Biochemist: The target is a DUF3024 domain-containing protein from Micrococcaceae.

Its sequence is: MNPDLLAHATEFAFDPEGASFGDKEVHHFTVTVARRSADKWAVLWMNRCWNKRTQSWEYESLPSSRTKKFLRNARCSPDEAVWIAAGKPDTLAVMDKTWLDFRAIHALQDANQQ

The starting design, an 88-residue minibinder, is: GNIRIFFGNHVFEIDREYKDGLAFALYLYTKFSPEQIVKMARELKKAFEENDEDKVKEILRKNGFTDVDDLIEVAKSFVEFLDELEKQ

Structure prediction before any mutation:
């Protein structure tokens, strides 16, 4: 075991169920947990940040413009960030479609090209 | 899906089933030195191998945790997560 691995990790990407990195359109459903400091991490999706109070994805202003209230609600301990992020990819919708919807579309398209 | 772990130019992949172990490990890194974490992991692994749940609770309490009954499964996931990382 290399204990320094996790001490230096800066980012964790959570892919949707059944996906592999590189699958068509998977990046639209990937949720990232990103280190901002040792104990303050952000949960990110499509250039948005998860806000724990509003339970919504919000665009993040420039660092100098971020309020204390925003940071309190948009930053997590790393363990909390992982728990928030783990189930998020499967619940996201892009153009009103989940990852599973896109998989079904891709499977149909592939079958029609046979 | 998998969890991809990024550090420097390297990426590891682990199964999402290890999410609780990962979260616990990251929490420990906010509170303990790497050496303390390795020691705790080694002690927990031995206790789990011996099927000694009372010892698992004792180790957790010694390291400052309360409500240790709720942490047993998380601690098991943590040991398994570290073992999985070592295999890679």
């Amino acid at each position: 075991m290399n204990p320094d691995l996790l001490a230096h990790a800066t980012e964790f990407a959570f892919d949707p169920e059944g996906a592999s990195f590189g699958d068509k359109e998977v990046h639209h459903f990937t949720v990232t947990v990103a280190r901002r400091s040792a104990d303050k991490w952000a949960v990110l999706w499509m250039n948005r940040c998860w806000n724990k109070r509003t339970q919504s994805w919000e665009y993040e202003s420039l660092p100098s413009s971020r309020t204390k209230k925003f940071l309190r609600n948009a930053r997590c301990s790393p363990d909390e960030a992982v728990w928030i992020a783990a189930g998020k990819p499967d619940t996201l919708a892009v153009m009103d479609k989940t990852w599973l919807d896109f998989r079904a579309i891709h499977a149909l398209q592939d079958a029609n090209q046979q | 899906g998998n969890i991809r772990i990024f550090f420097g130019n390297h990426v590891f992949e682990i199964d999402r089933e290890y999410k609780d172990g990962l979260a616990f490990a990251l929490y420990l890194y906010t509170k303990f030195s790497p050496e303390q974490i390795v020691k705790m992991a080694r002690e927990l692994k031995k206790a789990f191998e011996e099927n000694d749940e009372d010892k698992v609770k004792e180790i957790l309490r010694k390291n400052g945790f309360t409500d240790v009954d709720d942490l047993i499964e998380v601690a098991k996931s943590f040991v398994e997560f570290l073992d999985e990382l070592e295999k890679q």

What does the site look like?

Structural biologist: The binder's first strand pairs with the target strand running from T10 to D15. Its first helix lies against target F12 and the helix bearing P78, D79, V82 and W83, while several binder elements meet the target's N-terminal helix around P3, L5 and L6. All structures and outcomes here are computed, with no experiment behind them.

Biochemist: Is my colleague right that the binder mutant F7→A binds more poorly than the starting design?

Structural biologist: No, it is predicted to bind more strongly, and it becomes the baseline. On the first strand, phenylalanine rests against target L5, whereas alanine meets target A9. A small side chain probably fits better where the target's helix gives way to its strand.

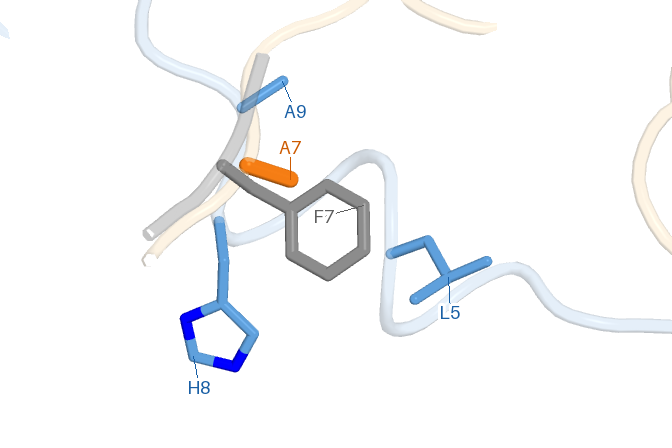
Binder F7→A, with the old side chain gray, the new one orange, and target L5, H8 and A9 blue. Here and below, any dashes link polar atoms that lie close in one sampled model; the text goes by what most predictions agree on, which may be fewer bonds.

Biochemist: Does F12→W with L26→N improve binding, or is it a liability?

Structural biologist: It is a predicted liability, so the baseline stays. Binder position 12, on the second strand, still touches target L5. On the first helix, N26 keeps leucine's contacts with target F12 and P78, reaches D79 and hydrogen-bonds to the P78 backbone. Burying an amide there may cost more than that bond returns, though either mutation could be responsible.

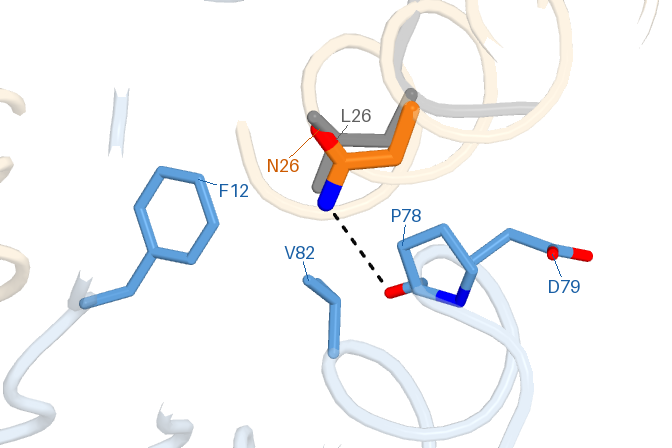
Binder L26→N beside target F12, P78, D79 and V82.

Biochemist: True or false: L26→W with V38→Y changes binding very little.

Structural biologist: False; modelled binding deteriorates sharply. W26 spreads onto target L6, A9, W41 and D79, while Y38, on the second helix, stays against target P3 and adds a hydrogen bond to the D4 backbone. However, binder R16 and A23 lose contacts with target A86 and D79, respectively. The added bulk may wedge the surfaces apart.

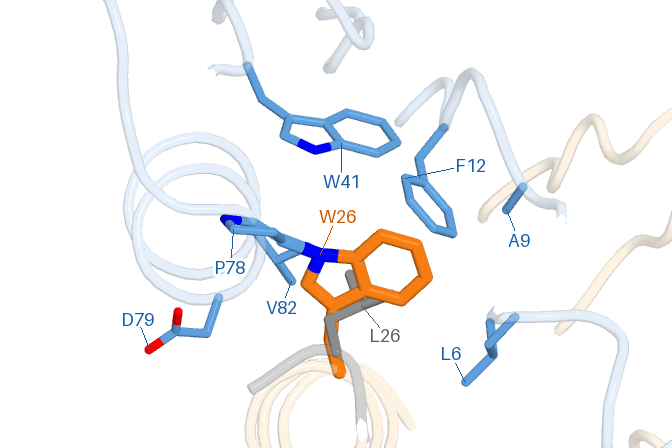
Binder L26→W among target L6, A9, F12, W41, P78 and D79.

Biochemist: If Y27→K is made, does binding suffer?

Structural biologist: No, it is expected to hold steady, and the baseline keeps tyrosine. Both side chains lie against target D79 from the first helix, and lysine adds a salt bridge. The cost of stripping water from the charges may cancel their attraction.

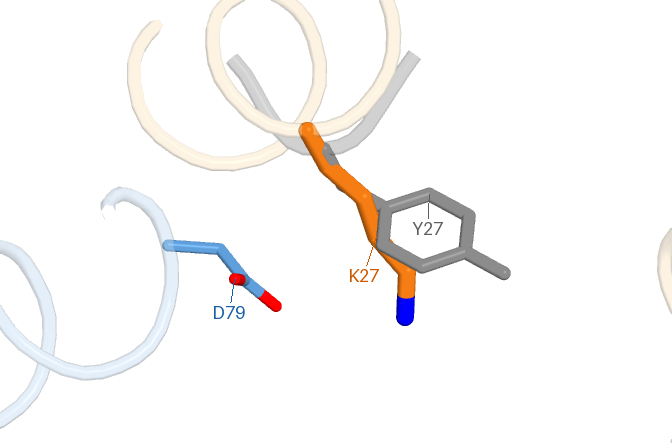
Binder Y27→K next to target D79.

Biochemist: If the binder carries G1→H and Y29→L, does binding get stronger?

Structural biologist: No, predicted binding stays about the same, so neither is kept. At the binder's tip, histidine trades glycine's backbone hydrogen bond with target P16 for a glancing contact with A19. On the first helix, L29 retains target L6 and A7 but gives up tyrosine's packing and hydrogen bond with P3.

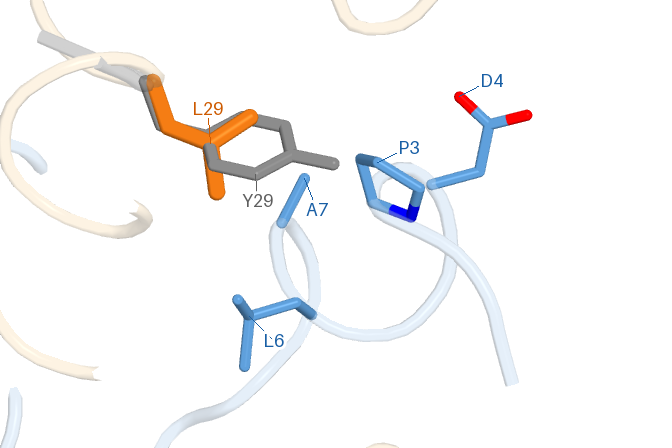
Binder Y29→L near target P3, D4, L6 and A7.

Biochemist: How does A7→G with L85→A alter the interaction?

Structural biologist: The computed interaction is greatly diminished. G7 only grazes target H8 and A9, where alanine sits against A9, and shortening L85 on the fourth helix removes its contacts with target L5 and L6. Glycine may also loosen the pairing strand, but the two effects cannot be separated.

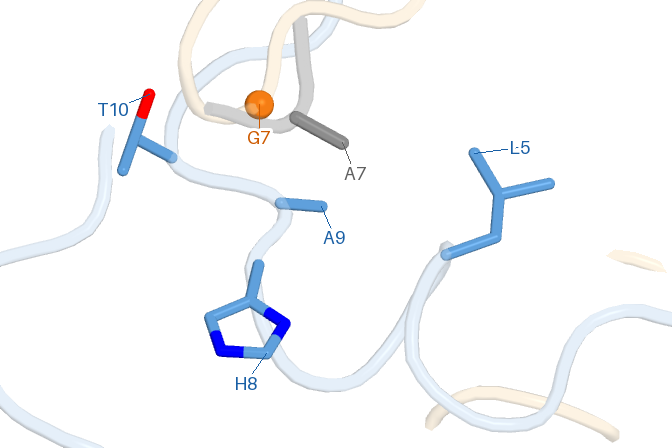
Binder A7→G with target L5, H8, A9 and T10.

Biochemist: My colleague thinks I3→Q binds more poorly than the baseline. Is that so?

Structural biologist: Yes, far more poorly in the prediction. This first-strand isoleucine nestles against target F12 and F14, while glutamine keeps only F14, and binder A7 loses target A9. With just one mutation involved, I infer that this aromatic patch suits a hydrophobic partner much better than an amide.

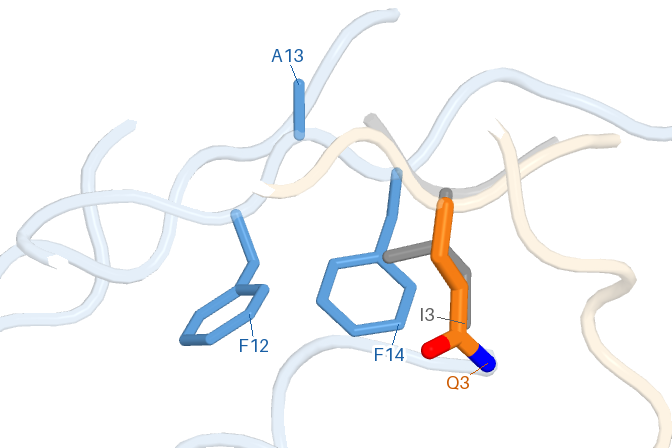
Binder I3→Q alongside target F12, A13 and F14.

Biochemist: Is R16→A with L85→I an improvement or a liability?

Structural biologist: Neither; it is modelled as neutral, and the baseline stands. Loop residue R16 gives up salt bridges to target E17 and D90 and hydrogen bonds to the D15 and A86 backbones. I85 lacks leucine's hold on target L5 and L6. Those contacts may be dispensable, or offset as binder N2 gains a hydrogen bond to target D15 and binder V38 reaches target M1.

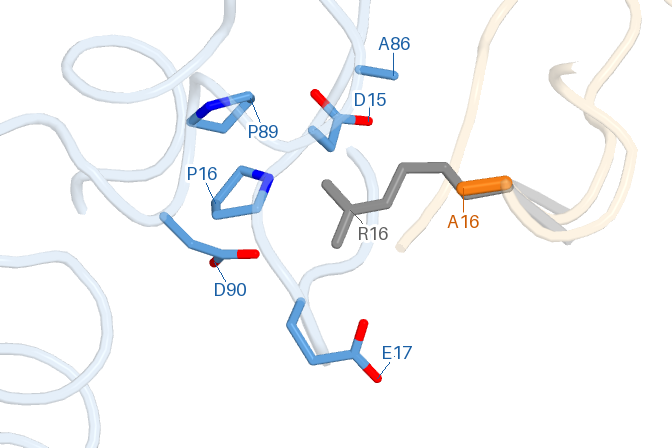
Binder R16→A near target D15, E17, A86 and D90.

Biochemist: True or false: A23→P with L85→R makes little difference.

Structural biologist: False; predicted binding deteriorates severely. In the baseline, A23 sits against target D79, V82 and W83, and L85 against target L5 and L6. The mutant cannot be placed reliably, so its contacts are unknown. Proline may disrupt the first helix, and arginine may put a charge beside the target's leucines.

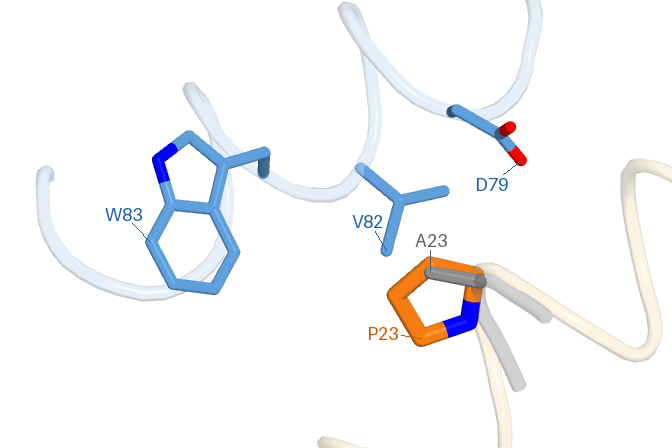
Binder A23→P with target D79, V82 and W83.

Biochemist: Does binding suffer with F12→Y and T30→R?

Structural biologist: No, it is predicted to improve, and both mutations join the baseline. Y12 touches target L5 as phenylalanine does. On the first helix, R30 keeps threonine's contact with target P78, adds S77 and forms a salt bridge with D79. That longer, charged reach is a plausible cause, although neither mutation is tested alone.

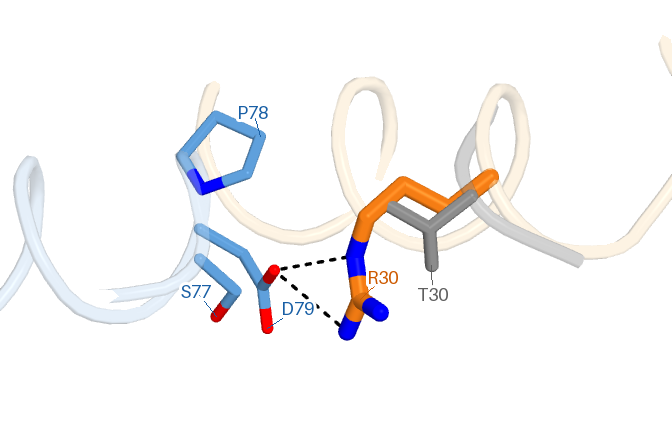
Binder T30→R beside target S77, P78 and D79.

Biochemist: With I5→L, does binding get stronger?

Structural biologist: No, it is expected to weaken instead. The leucine keeps isoleucine's contact with target F12 and adds target L5 and A9, but binder A7 loses its own contact with A9. Leucine may crowd that neighbour, and beta-branched isoleucine generally suits a strand better.

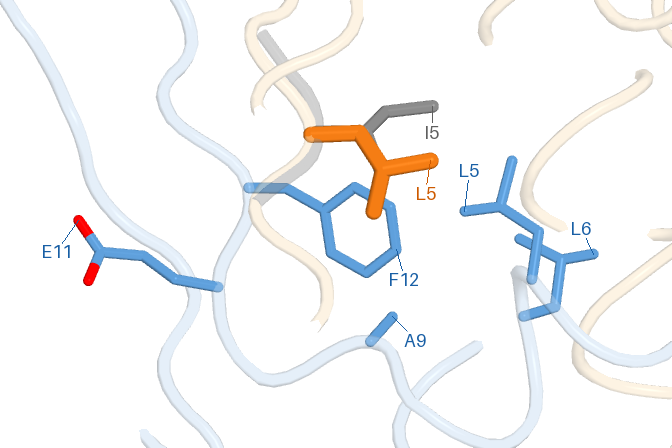
Binder I5→L among target L5, L6, A9 and F12.

Biochemist: Tell me how F6→W with A7→L alters the interaction.

Structural biologist: The modelled interaction is much diminished. W6 covers target F12 and A13 as well as E11, but loses the backbone hydrogen bond to T10. Binder position 7 shifts from target H8 and A9 to L5, L6 and A9. Together, the larger side chains probably pry open this end of the strand pairing.

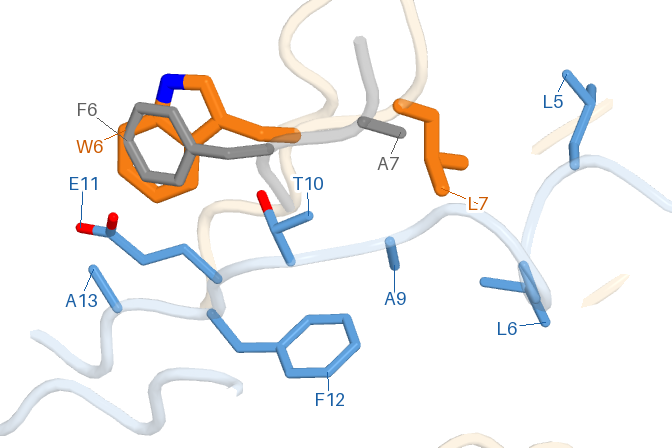
Binder F6→W and A7→L with target L5, L6 and A9 through A13.

Biochemist: Does D20→I with L26→P bind more poorly than the baseline, as my colleague suspects?

Structural biologist: Yes, predicted binding is far poorer. In the baseline, D20 merely brushes target W83, while L26 lies against target L6, F12, P78 and D79. No trustworthy bound arrangement emerges for the mutant. I suspect proline distorts the first helix, since it lacks the backbone hydrogen a helix needs, though I20 may contribute.

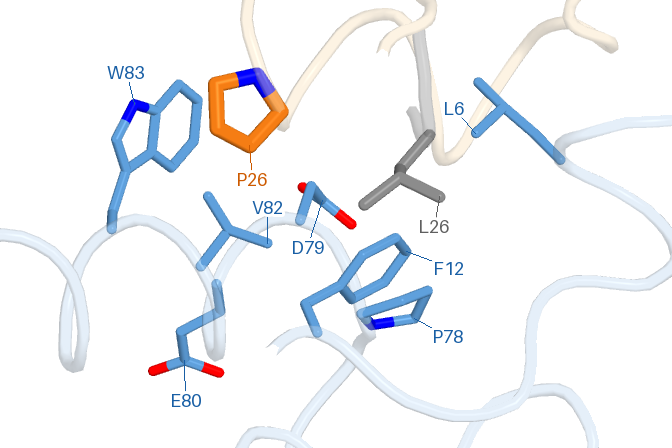
Binder L26→P, overlaid on the baseline pose, with target L6, F12, P78 and D79.

Biochemist: Does F6→R with A23→N help or hurt?

Structural biologist: It hurts computed binding. R6 preserves the backbone pairing and replaces aromatic packing against target E11 with a salt bridge. N23 hydrogen-bonds to the target D79 backbone but loses alanine's fit against V82 and W83. Across the two mutations, polar contacts seem a poor exchange for close packing.

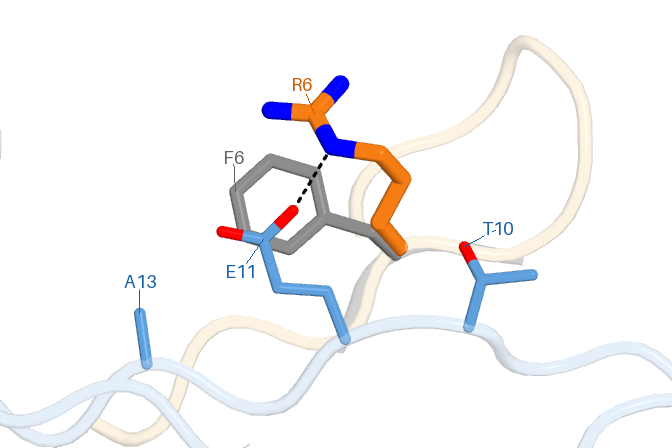
Binder F6→R opposite target T10, E11 and A13.

Biochemist: True or false: K19→S with Y29→L leaves binding nearly unchanged.

Structural biologist: False; predicted binding improves, and this mutant becomes the baseline. On the first helix, K19 leans on target A86, whereas serine only skims F14, V82 and A86. L29 leaves target P3, keeps L6 and adds A7. Binder I5 and L22 now reach target L6, and binder I37 meets target P3, suggesting a snugger fit. Since Y29→L is neutral alongside G1→H, it cannot take sole credit.

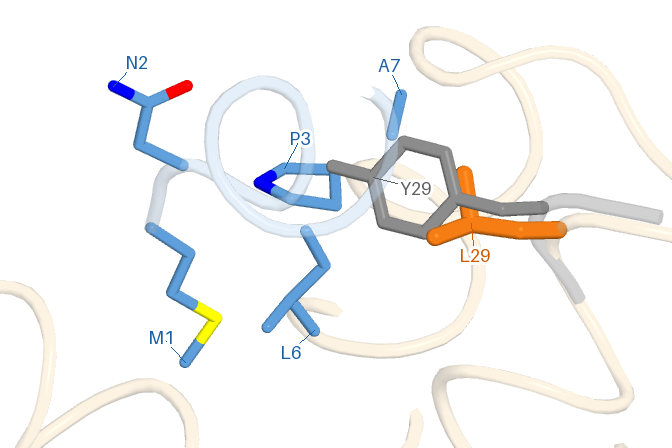
Binder Y29→L against target M1, P3, L6 and A7.

Biochemist: If D20→K and D67→N are made, does binding suffer?

Structural biologist: No, it holds steady in the prediction, and neither is carried forward. K20 rests against target W83, which aspartate hardly reaches, and binder loop position 67 makes no lasting contact either way. The contacts do not explain why the extra packing brings no gain.

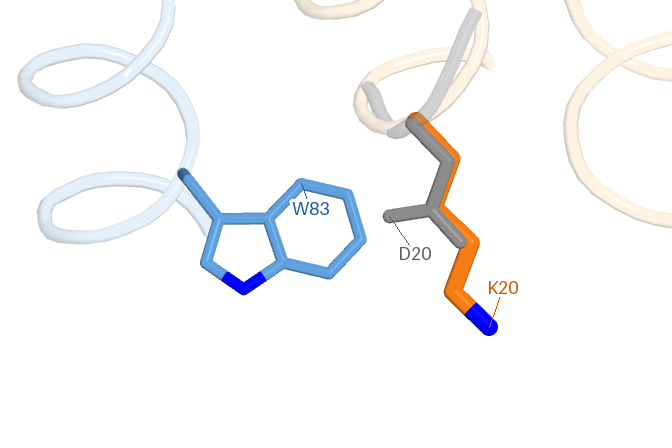
Binder D20→K next to target W83.

Biochemist: Does a binder carrying R4→K and D83→E bind more strongly?

Structural biologist: No, modelled binding stays about the same, leaving the baseline unchanged. K4 keeps the backbone pairing with target A13 but loses arginine's packing against A13 and F21 and its salt bridge to D15. On the fourth helix, E83 makes fuller contact with target M1. Either the changes offset each other, or position 4 matters mainly for its backbone.

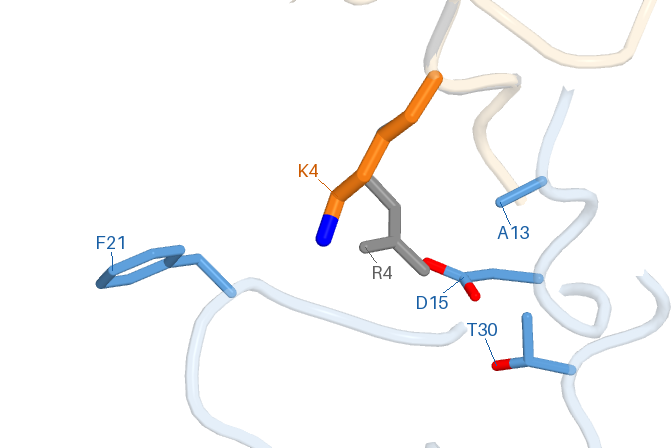
Binder R4→K near target A13, D15, F21 and T30.

Biochemist: Which design is best overall?

Structural biologist: The one carrying F7→A, F12→Y, K19→S, Y29→L and T30→R. It is predicted to bind far better than the start, with a confidently modelled interface.

Its sequence is: GNIRIFAGNHVYEIDREYSDGLAFALYLLRKFSPEQIVKMARELKKAFEENDEDKVKEILRKNGFTDVDDLIEVAKSFVEFLDELEKQ

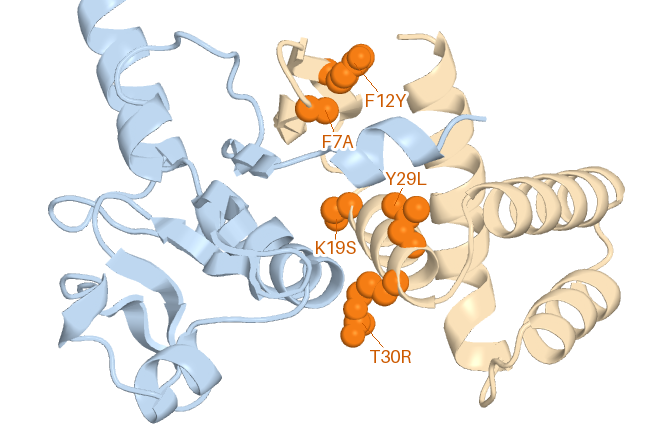
The final complex, with the target pale blue, the binder pale orange and side chains that differ from the start as orange spheres.

Biochemist: So what does this target want from a binder?

Structural biologist: The predictions favor a strand whose positions 2, 4 and 6 pair with the backbone of target T10 to D15. Isoleucines at binder positions 3 and 5 suit the hydrophobic patch of target F14, F12 and L6, and alanine at 7 fits beside target A9.

They also favor an intact first helix, with L22 and L26 against target F12 and a small A23 against target V82 and W83. Leucine at 29 facing target L6 and arginine at 30 reaching target D79 belong to the best design, though each arrives with a partner, S19 and Y12 respectively.

They argue against an amide at binder position 3 and, from paired mutations, against proline or asparagine at 23 and 26, glycine at 7, and extra bulk at 6, 7 or 26. More contacts or another salt bridge do not reliably improve predicted binding, so preserving the strand pairing and the close hydrophobic fit comes first.